The starting design is a 91-residue, three-helix minibinder against a macro domain-containing protein from Myxococcales. Its structures and all the binding effects described here come from computation rather than measurement.

Target: MPTTFVKGDLFEDTKDVPSPRAFAFAADCSGAMDKGIAVAFKKRWPAFAEAYRARAEAGKMQLGDVFMWRDGDVVVYALGIQHGEKKAKVSTLARALETMATRAEGDGVTRITLPRIGAGKGGIDPARVKRVLVETGVVSPVALVVFEQFVRRAPAP

Starting design: SIEDADEEDAAEEEEELRNAPPENREEERLIMKWRRILRRLVLAYLAVVARYGPHSPESIAALAELKRQAAPLTRVYRRKKRRIARRRARA

Modelled complex:
């Protein structure tokens, strides 16, 4: 399935997506979720954040690894892309996306929603990120939907 | 630059092959070979999108052609990934 790129709020604008609602984000292998989009994931799914931290503390999150967590209709994939302040590699992203897509079929997932993978300090060039996302979507048994802009619709309560 | 990005991509791919478990290396090499072919097809598509916009007739046609050319690669790729996954589960 070709990867689609949309604008909107990946949490609010996907409530009508067929179950299970799957999300993925670029995670720090340390288990930290105190920066970027990870903060929003932690706020929404505190149990996911606890499980991910425990996995990282157990030494089970290396670059390229994927952690899957499920709670009812929701599936979350943490993609081990970052390790502290070190420069993230596009090959790590490609490997993590490939692993996620292969696993997602077996998890009963048909569509995965992702935020923009950032190009901040130590990030990956946006053009290379887009290329890899398109490549992955072409061979993937599951659809990838990328929200290019995390648009705030309302302040958090 | 594009040339610098290609060299960086190639260097990263070679490092990953060296780090792959020995029993998976030949299949990982083949997957990298097919991914490089796919990359060229994707770059051609993205060039059309950049020129004409993603919803243009040109981009729609280019996407259909990408999918047609990639279809054999997709089947081979999925089969090899499943085989590697089965070996990993046994280890």
């Amino acid at each position: 399935m070709p990867t689609t790129f949309v604008k909107g709020d990946l949490f609010e604008d996907t409530k009508d997506v067929p179950s299970p609602r799957a999300f993925a984000f670029a995670a720090d292998c340390s288990g930290a979720m105190d920066k970027g989009i990870a903060v929003a994931f932690k706020k929404r799914w505190p149990a996911f954040a606890e499980a991910y931290r425990a996995r990282a503390e157990a030494g089970k999150m290396q670059l390229g690894d994927v952690f899957m967590w499920r709670d009812g209709d929701v599936v979350v994939y943490a993609l081990g892309i970052q390790h502290g302040e070190k420069k993230a590699k596009v090959s790590t992203l490609a490997r993590a996306l490939e692993t996620m897509a292969t696993r997602a079929e077996g998890d009963g997932v048909t569509r995965i929603t992702l935020p923009r993978i950032g190009a901040g300090k130590g990030g990956i060039d946006p053009a290379r990120v887009k290329r890899v996302l398109v490549e992955t979507g072409v061979v993937s048994p599951v659809a990838l939907v990328v929200f290019e802009q995390f648009v705030r619709r309302a302040p958090a309560p | 630059s594009i040339e610098d990005a290609d060299e960086e991509d190639a260097a990263e791919e070679e490092e990953e092959l060296r780090n792959a478990p020995p029993e998976n290396r030949e299949e990982e090499r083949l997957i990298m070979k097919w991914r490089r072919i796919l990359r060229r097809l994707v770059l051609a598509y993205l060039a059309v999108v950049a020129r004409y916009g993603p919803h243009s007739p040109e981009s729609i046609a280019a996407l259909a052609e990408l999918k047609r050319q990639a279809a054999p690669l997709t089947r081979v790729y999925r089969r090899k990934k499943r085989r590697i996954a089965r070996r990993r589960a046994r280890a």

The binder lies against two target helices, spanning roughly V90 to E98 and R128 to V139. Acidic residues on binder helix 1 pair with target K87, K89, R95, R128 and R131. Helix 2 sets L38, V42, L43, Y45 and L46 against target R131, V134 and E135, while helix 3 reaches target P2, E98, V138 and V139. All substitutions are in the binder, and each design is built on the running best.

## Design 1

Problem: Say what V42→Q does to the interaction with the target.

Solution: It is predicted to loosen the interaction greatly. V42, on helix 2, rests against target V134 and E135, and with glutamine the binder has no reliable placement. A longer, polar side chain probably fits this close contact poorly. The starting design remains the running best.

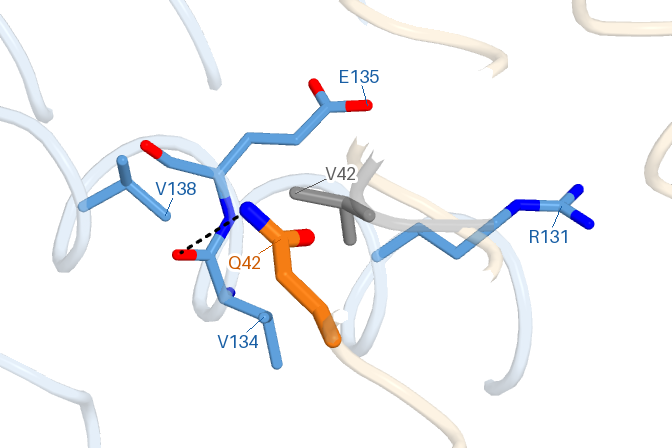
V42→Q near target R131, V134, E135 and V138, with the old side chain gray, the new one orange and target residues blue. In every panel, a dashed line is a polar contact in that particular model; the text follows the consensus of the predictions, so the two can differ.

## Design 2

Problem: Does R78→V strengthen binding?

Solution: No, predicted binding stays about the same. R78, on helix 3, has no lasting target contact, and valine only grazes target V139. Elsewhere, binder R82 gains a salt bridge to target E105 while binder E8 loses one to target K87. The substitution is not kept.

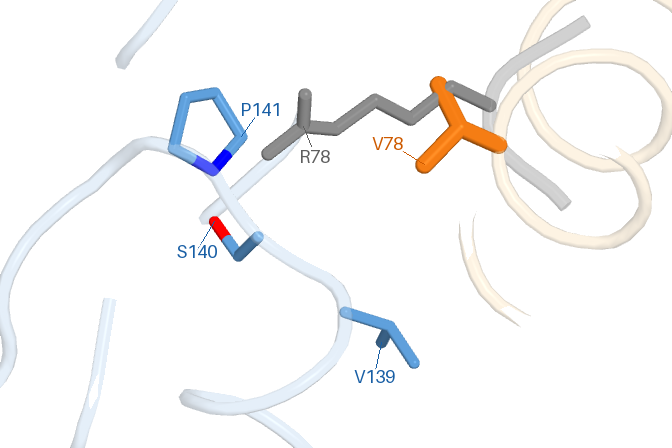
R78→V beside target V139, S140 and P141.

## Design 3

Problem: Evaluate how L46→F + P57→R affects the binder.

Solution: It is predicted to outperform the running best. On helix 2, L46 touches only target R131, whereas phenylalanine also covers K130 and V134. Its ring suits the valine and the hydrocarbon stems of the basic residues. Position 57 makes no steady contact before or after, so F46 is the likelier cause, though it is not tested alone. Both substitutions carry forward.

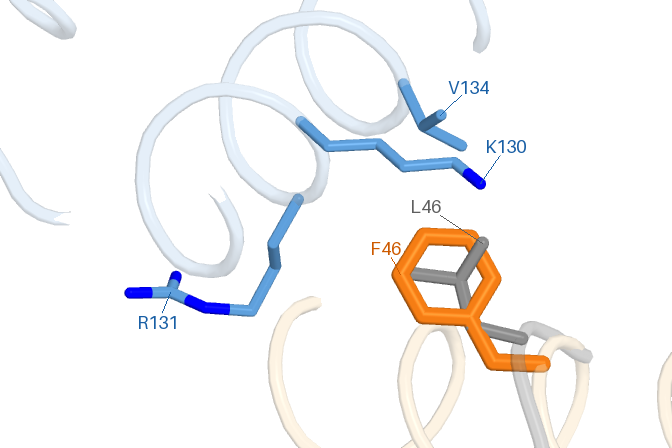
L46→F with target K130, R131 and V134.

## Design 4

Problem: Is the E16→Y + R35→K variant a stronger or weaker binder than the running best?

Solution: Neither; it is modelled as about on par. On helix 1, E16 trades a salt bridge with target R95 for tyrosine lying against that arginine. On helix 2, R35 pairs with target E135, while lysine finds no steady partner. New contacts, including binder A5 with target R128, may offset the losses. Neither substitution is kept.

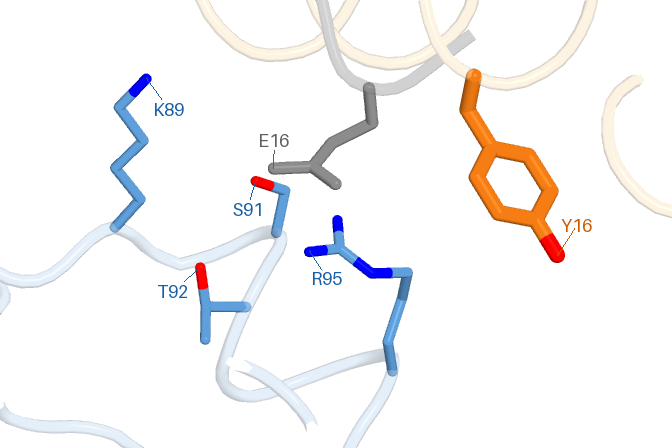
E16→Y near target K89, S91, T92 and R95.

## Design 5

Problem: If L38→M + Y77→P is introduced, does binding go down?

Solution: Yes, predicted binding drops sharply. Methionine keeps L38's contact with target E135 and adds V138. However, Y77 lies against target E98 and V139, and proline merely brushes E98. The binder shifts, losing salt bridges to target E135 and E105. Proline, which lacks a backbone NH, may distort helix 3, though the pair is not separated. Both are dropped.

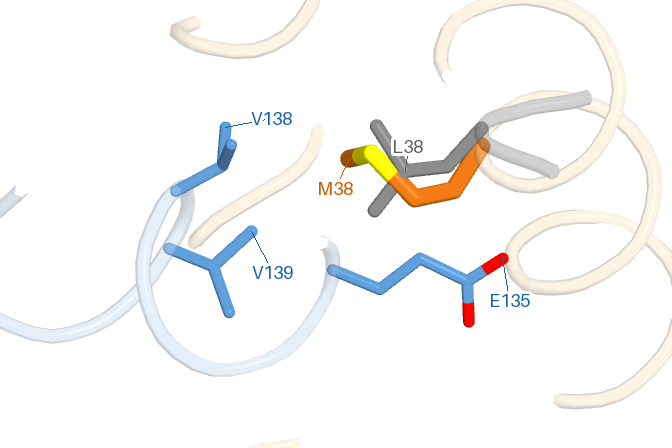
L38→M beside target E135, V138 and V139.

## Design 6

Problem: Is E12→L + E16→D + L63→E a concern for binding?

Solution: Yes, binding is predicted to worsen. E12 hydrogen-bonds to the backbone of target V90 and S91 and pairs with R128, while E16 pairs with target R95. Neither uncharged leucine nor the shorter aspartate holds a steady contact. The binder docks differently, with position 63 leaving target P2 for a salt bridge to R111. Lost polar anchors on helix 1 may contribute. None is kept.

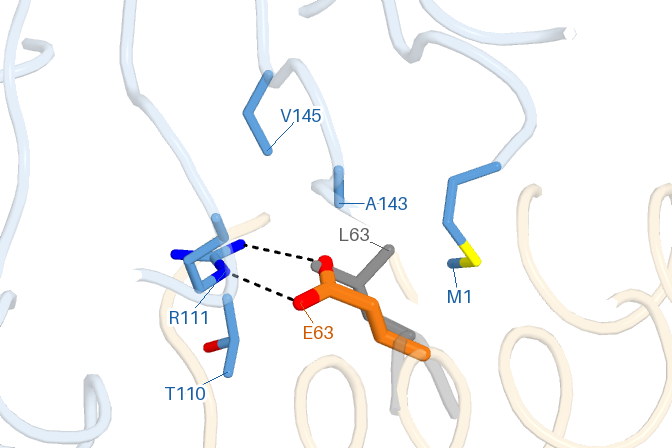
L63→E near target M1, T110, R111, A143 and V145, with the old binder laid onto the new pose.

## Design 7

Problem: Say what A50→R does to the interaction with the target.

Solution: Nothing notable; the computed interaction holds. Neither side chain at this helix 2 position steadily touches the target, so the added charge apparently has little to act on. It is not kept.

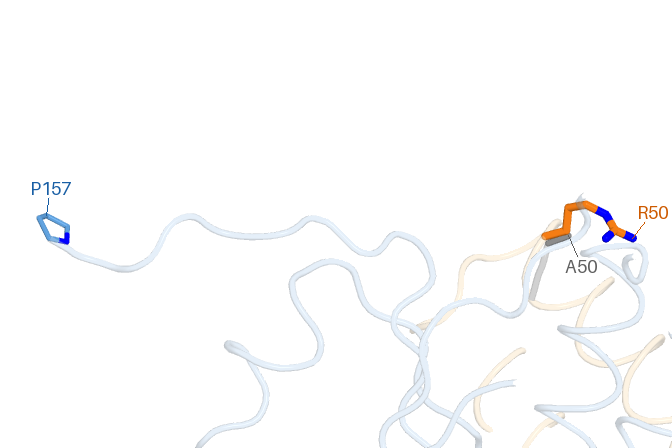
A50→R with target P157.

## Design 8

Problem: Does E16→Q + L66→Q + L73→V strengthen binding?

Solution: No, predicted binding gets much weaker, and no dependable pose emerges. Glutamine cannot reproduce E16's salt bridge with target R95. On helix 3, L66 and L73 cover target V138 and V139, and one turns polar while the other shortens. Since design 4 tolerates losing the E16 charge, the leucines are the stronger suspects. All are dropped.

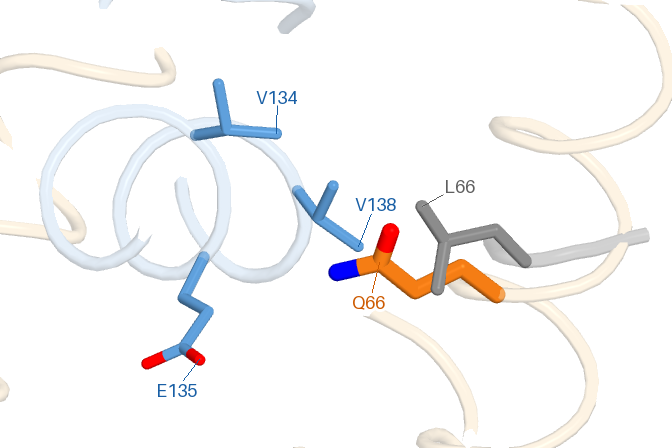
L66→Q near target V134, E135 and V138, with the variant laid onto the earlier design's pose.

## Design 9

Problem: Evaluate how D9→E + V42→Y + T74→Y affects the binder.

Solution: It is predicted to fall far below the running best, with no trustworthy docking. D9 pairs with target R128 and R131, and glutamate preserves its charge. V42 nestles against target R131, V134 and E135, and T74 skims target V139. Tyrosine at either position could crowd the interface, but blame cannot be assigned. The set is discarded.

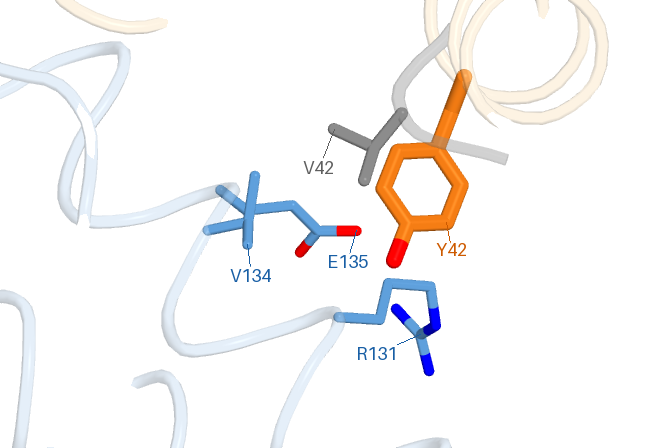
V42→Y near target R131, V134 and E135, with the variant laid onto the earlier design's pose.

## Design 10

Problem: Is the E8→Y + V42→W + K80→N variant stronger or weaker than the running best?

Solution: Much weaker, by prediction, and its placement is uncertain. It removes the charges that pair binder E8 with target R128 and binder K80 with target E98, and puts a bulky ring at position 42. Glutamine, tyrosine and tryptophan there all accompany large losses, suggesting limited room, although only glutamine is tested alone. Nothing is kept.

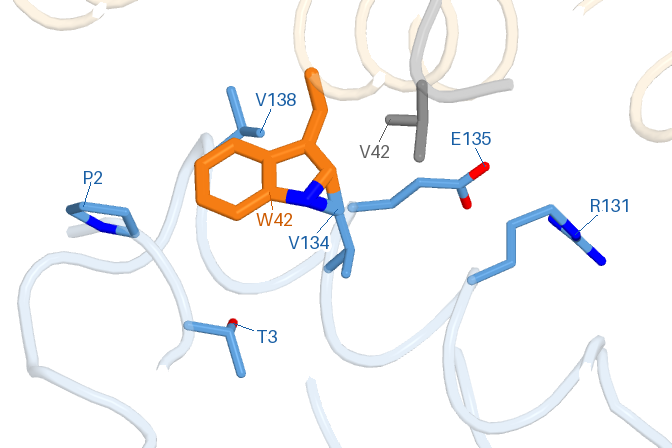
V42→W near target P2, T3, R131, V134, E135 and V138.

## Design 11

Problem: If D9→E + A10→D + E23→S is introduced, does binding go down?

Solution: No, predicted binding goes up. On helix 1, the longer E9 keeps the salt bridge to target R131 and reaches V90, though it and binder E12 lose their pairing with target R128. Positions 10 and 23 have no steady contact either way. The contacts do not clearly explain the gain, but D9→E now looks an unlikely culprit in design 9. All three carry forward.

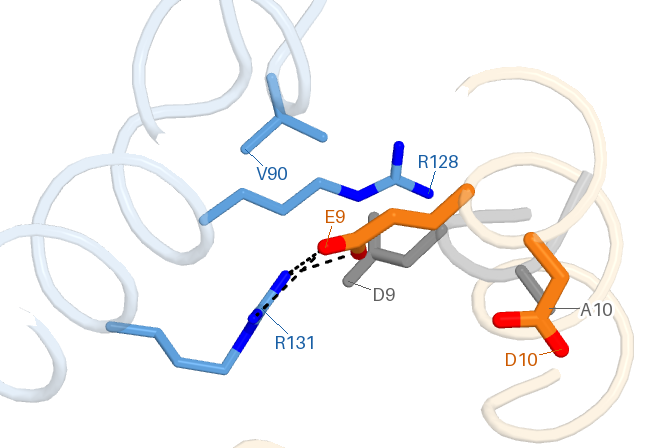
D9→E + A10→D near target V90, R128 and R131.

## Design 12

Problem: Is E12→R a concern for binding?

Solution: Yes, binding is expected to worsen. E12 touches target K89 and hydrogen-bonds to S91. Arginine loses those hydrogen bonds and brings positive charge close to K89. Nearby pairings rearrange, with binder D6 taking over target R128 and R131. Together with design 6, this suggests that position 12 needs an acidic hydrogen-bond acceptor. E12 stays.

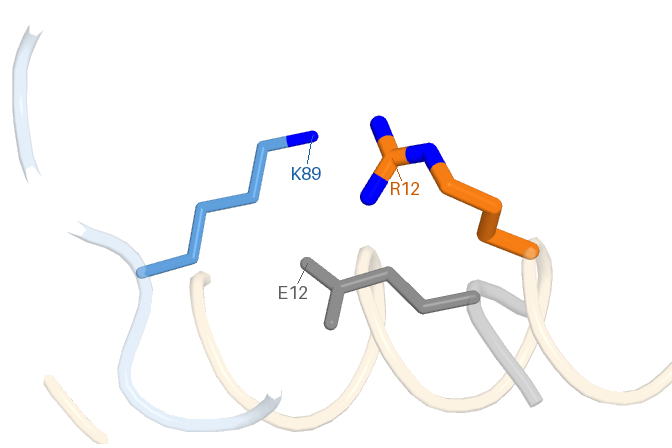
E12→R beside target K89, with the old binder laid onto the new pose.

## Design 13

Problem: Say what R35→K + L73→V does to the interaction with the target.

Solution: It loosens the predicted interaction. Position 35 switches its salt bridge from target E135 to E98, which binder K80 gives up. The shorter V73 retains only slight contact with target V139. R35→K is tolerated in design 4, whereas L73→V also appears in the much weaker design 8, so lost nonpolar contact is a plausible, unproven cause. Both are dropped.

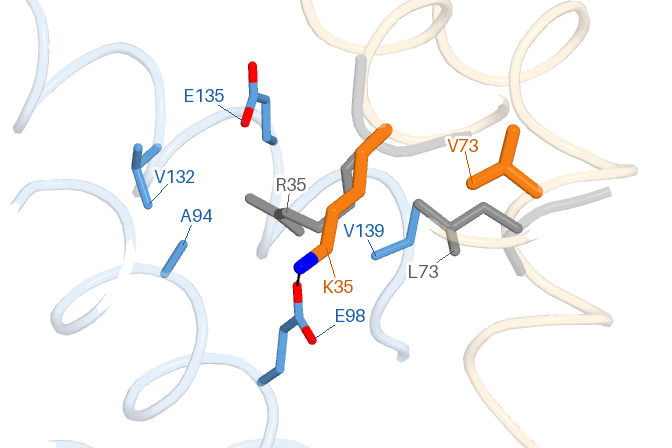
R35→K + L73→V near target A94, E98, V132, E135 and V139.

## Design 14

Problem: Does A5→Y + K81→H strengthen binding?

Solution: No, modelled binding is about the same. A5 only brushes target R128, and tyrosine makes no steady contact. On helix 3, histidine replaces K81's salt bridge to target E105 with hydrogen bonds to E98 and T102, apparently an even exchange. Neither is kept.

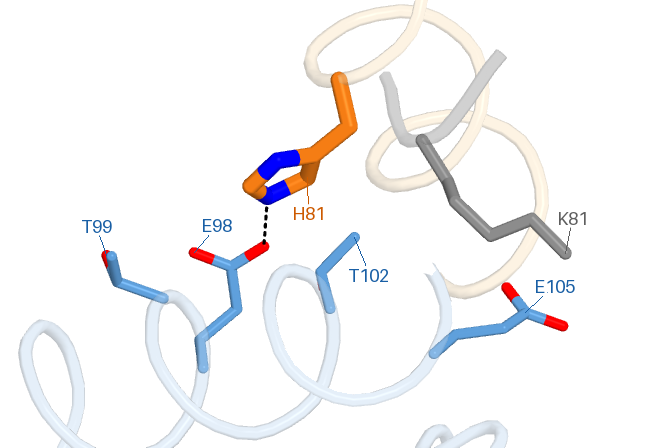
K81→H with target E98, T99, T102 and E105.

## Design 15

Problem: Evaluate how I31→R affects the binder.

Solution: It is predicted to outperform the running best. I31, on helix 2, has no steady target contact, while arginine reaches a salt bridge with target E98. It also approaches the like-charged target R95, but binder E28 now pairs with that residue. Binder W34 and R35 settle against target E98 and A94, respectively. These gains seem to outweigh some lost helix 1 contacts, and the substitution carries forward.

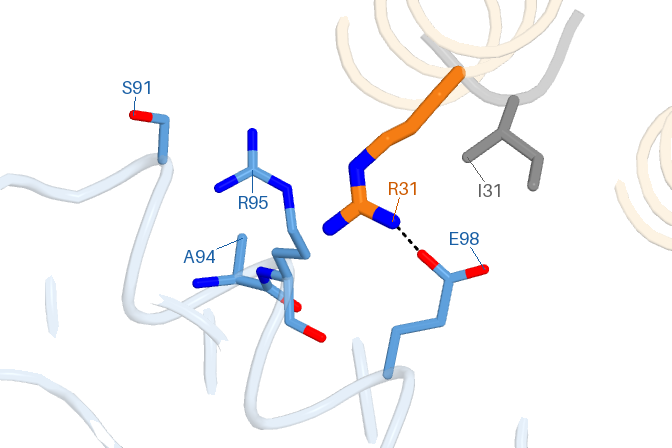
I31→R near target S91, A94, R95 and E98.

## What the target wants

Design 15 is the overall best, carrying D9→E + A10→D + E23→S + I31→R + L46→F + P57→R. It is predicted to bind far better than the starting design, with a confidently modelled interface.

Final design: SIEDADEEEDAEEEEELRNAPPSNREEERLRMKWRRILRRLVLAYFAVVARYGPHSRESIAALAELKRQAAPLTRVYRRKKRRIARRRARA

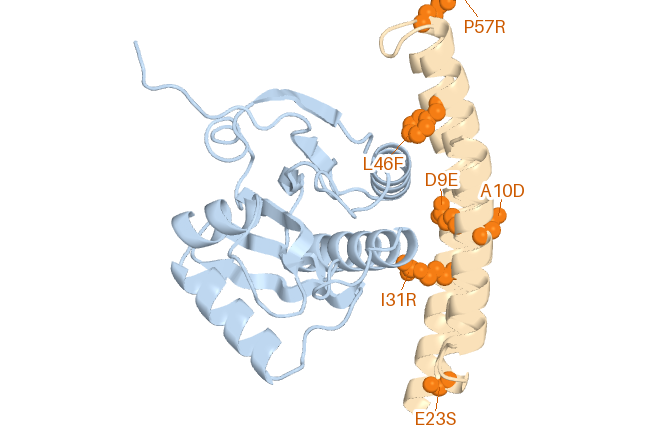
The final complex, with the target pale blue, the binder pale orange and side chains that differ from the start as orange spheres.

The predictions favor a nonpolar center against the target's R128 to V139 helix. That means a compact valine at binder position 42, probably an aromatic ring at 46 across target K130, R131 and V134, and leucines retained at 66 and 73 near target V138 and V139.

Around this center, they favor complementary charge: glutamates at binder positions 9 and 12, facing the basic patch of target K89, R128 and R131, and arginine at 31, reaching target E98. Positions 50 and 78 appear tolerant of the changes tried.

The predictions argue against larger side chains at 42 and positive charge at 12. Less certainly, because these changes come in combinations, they also disfavor proline at 77 and polar or shortened replacements for the leucines at 66 and 73.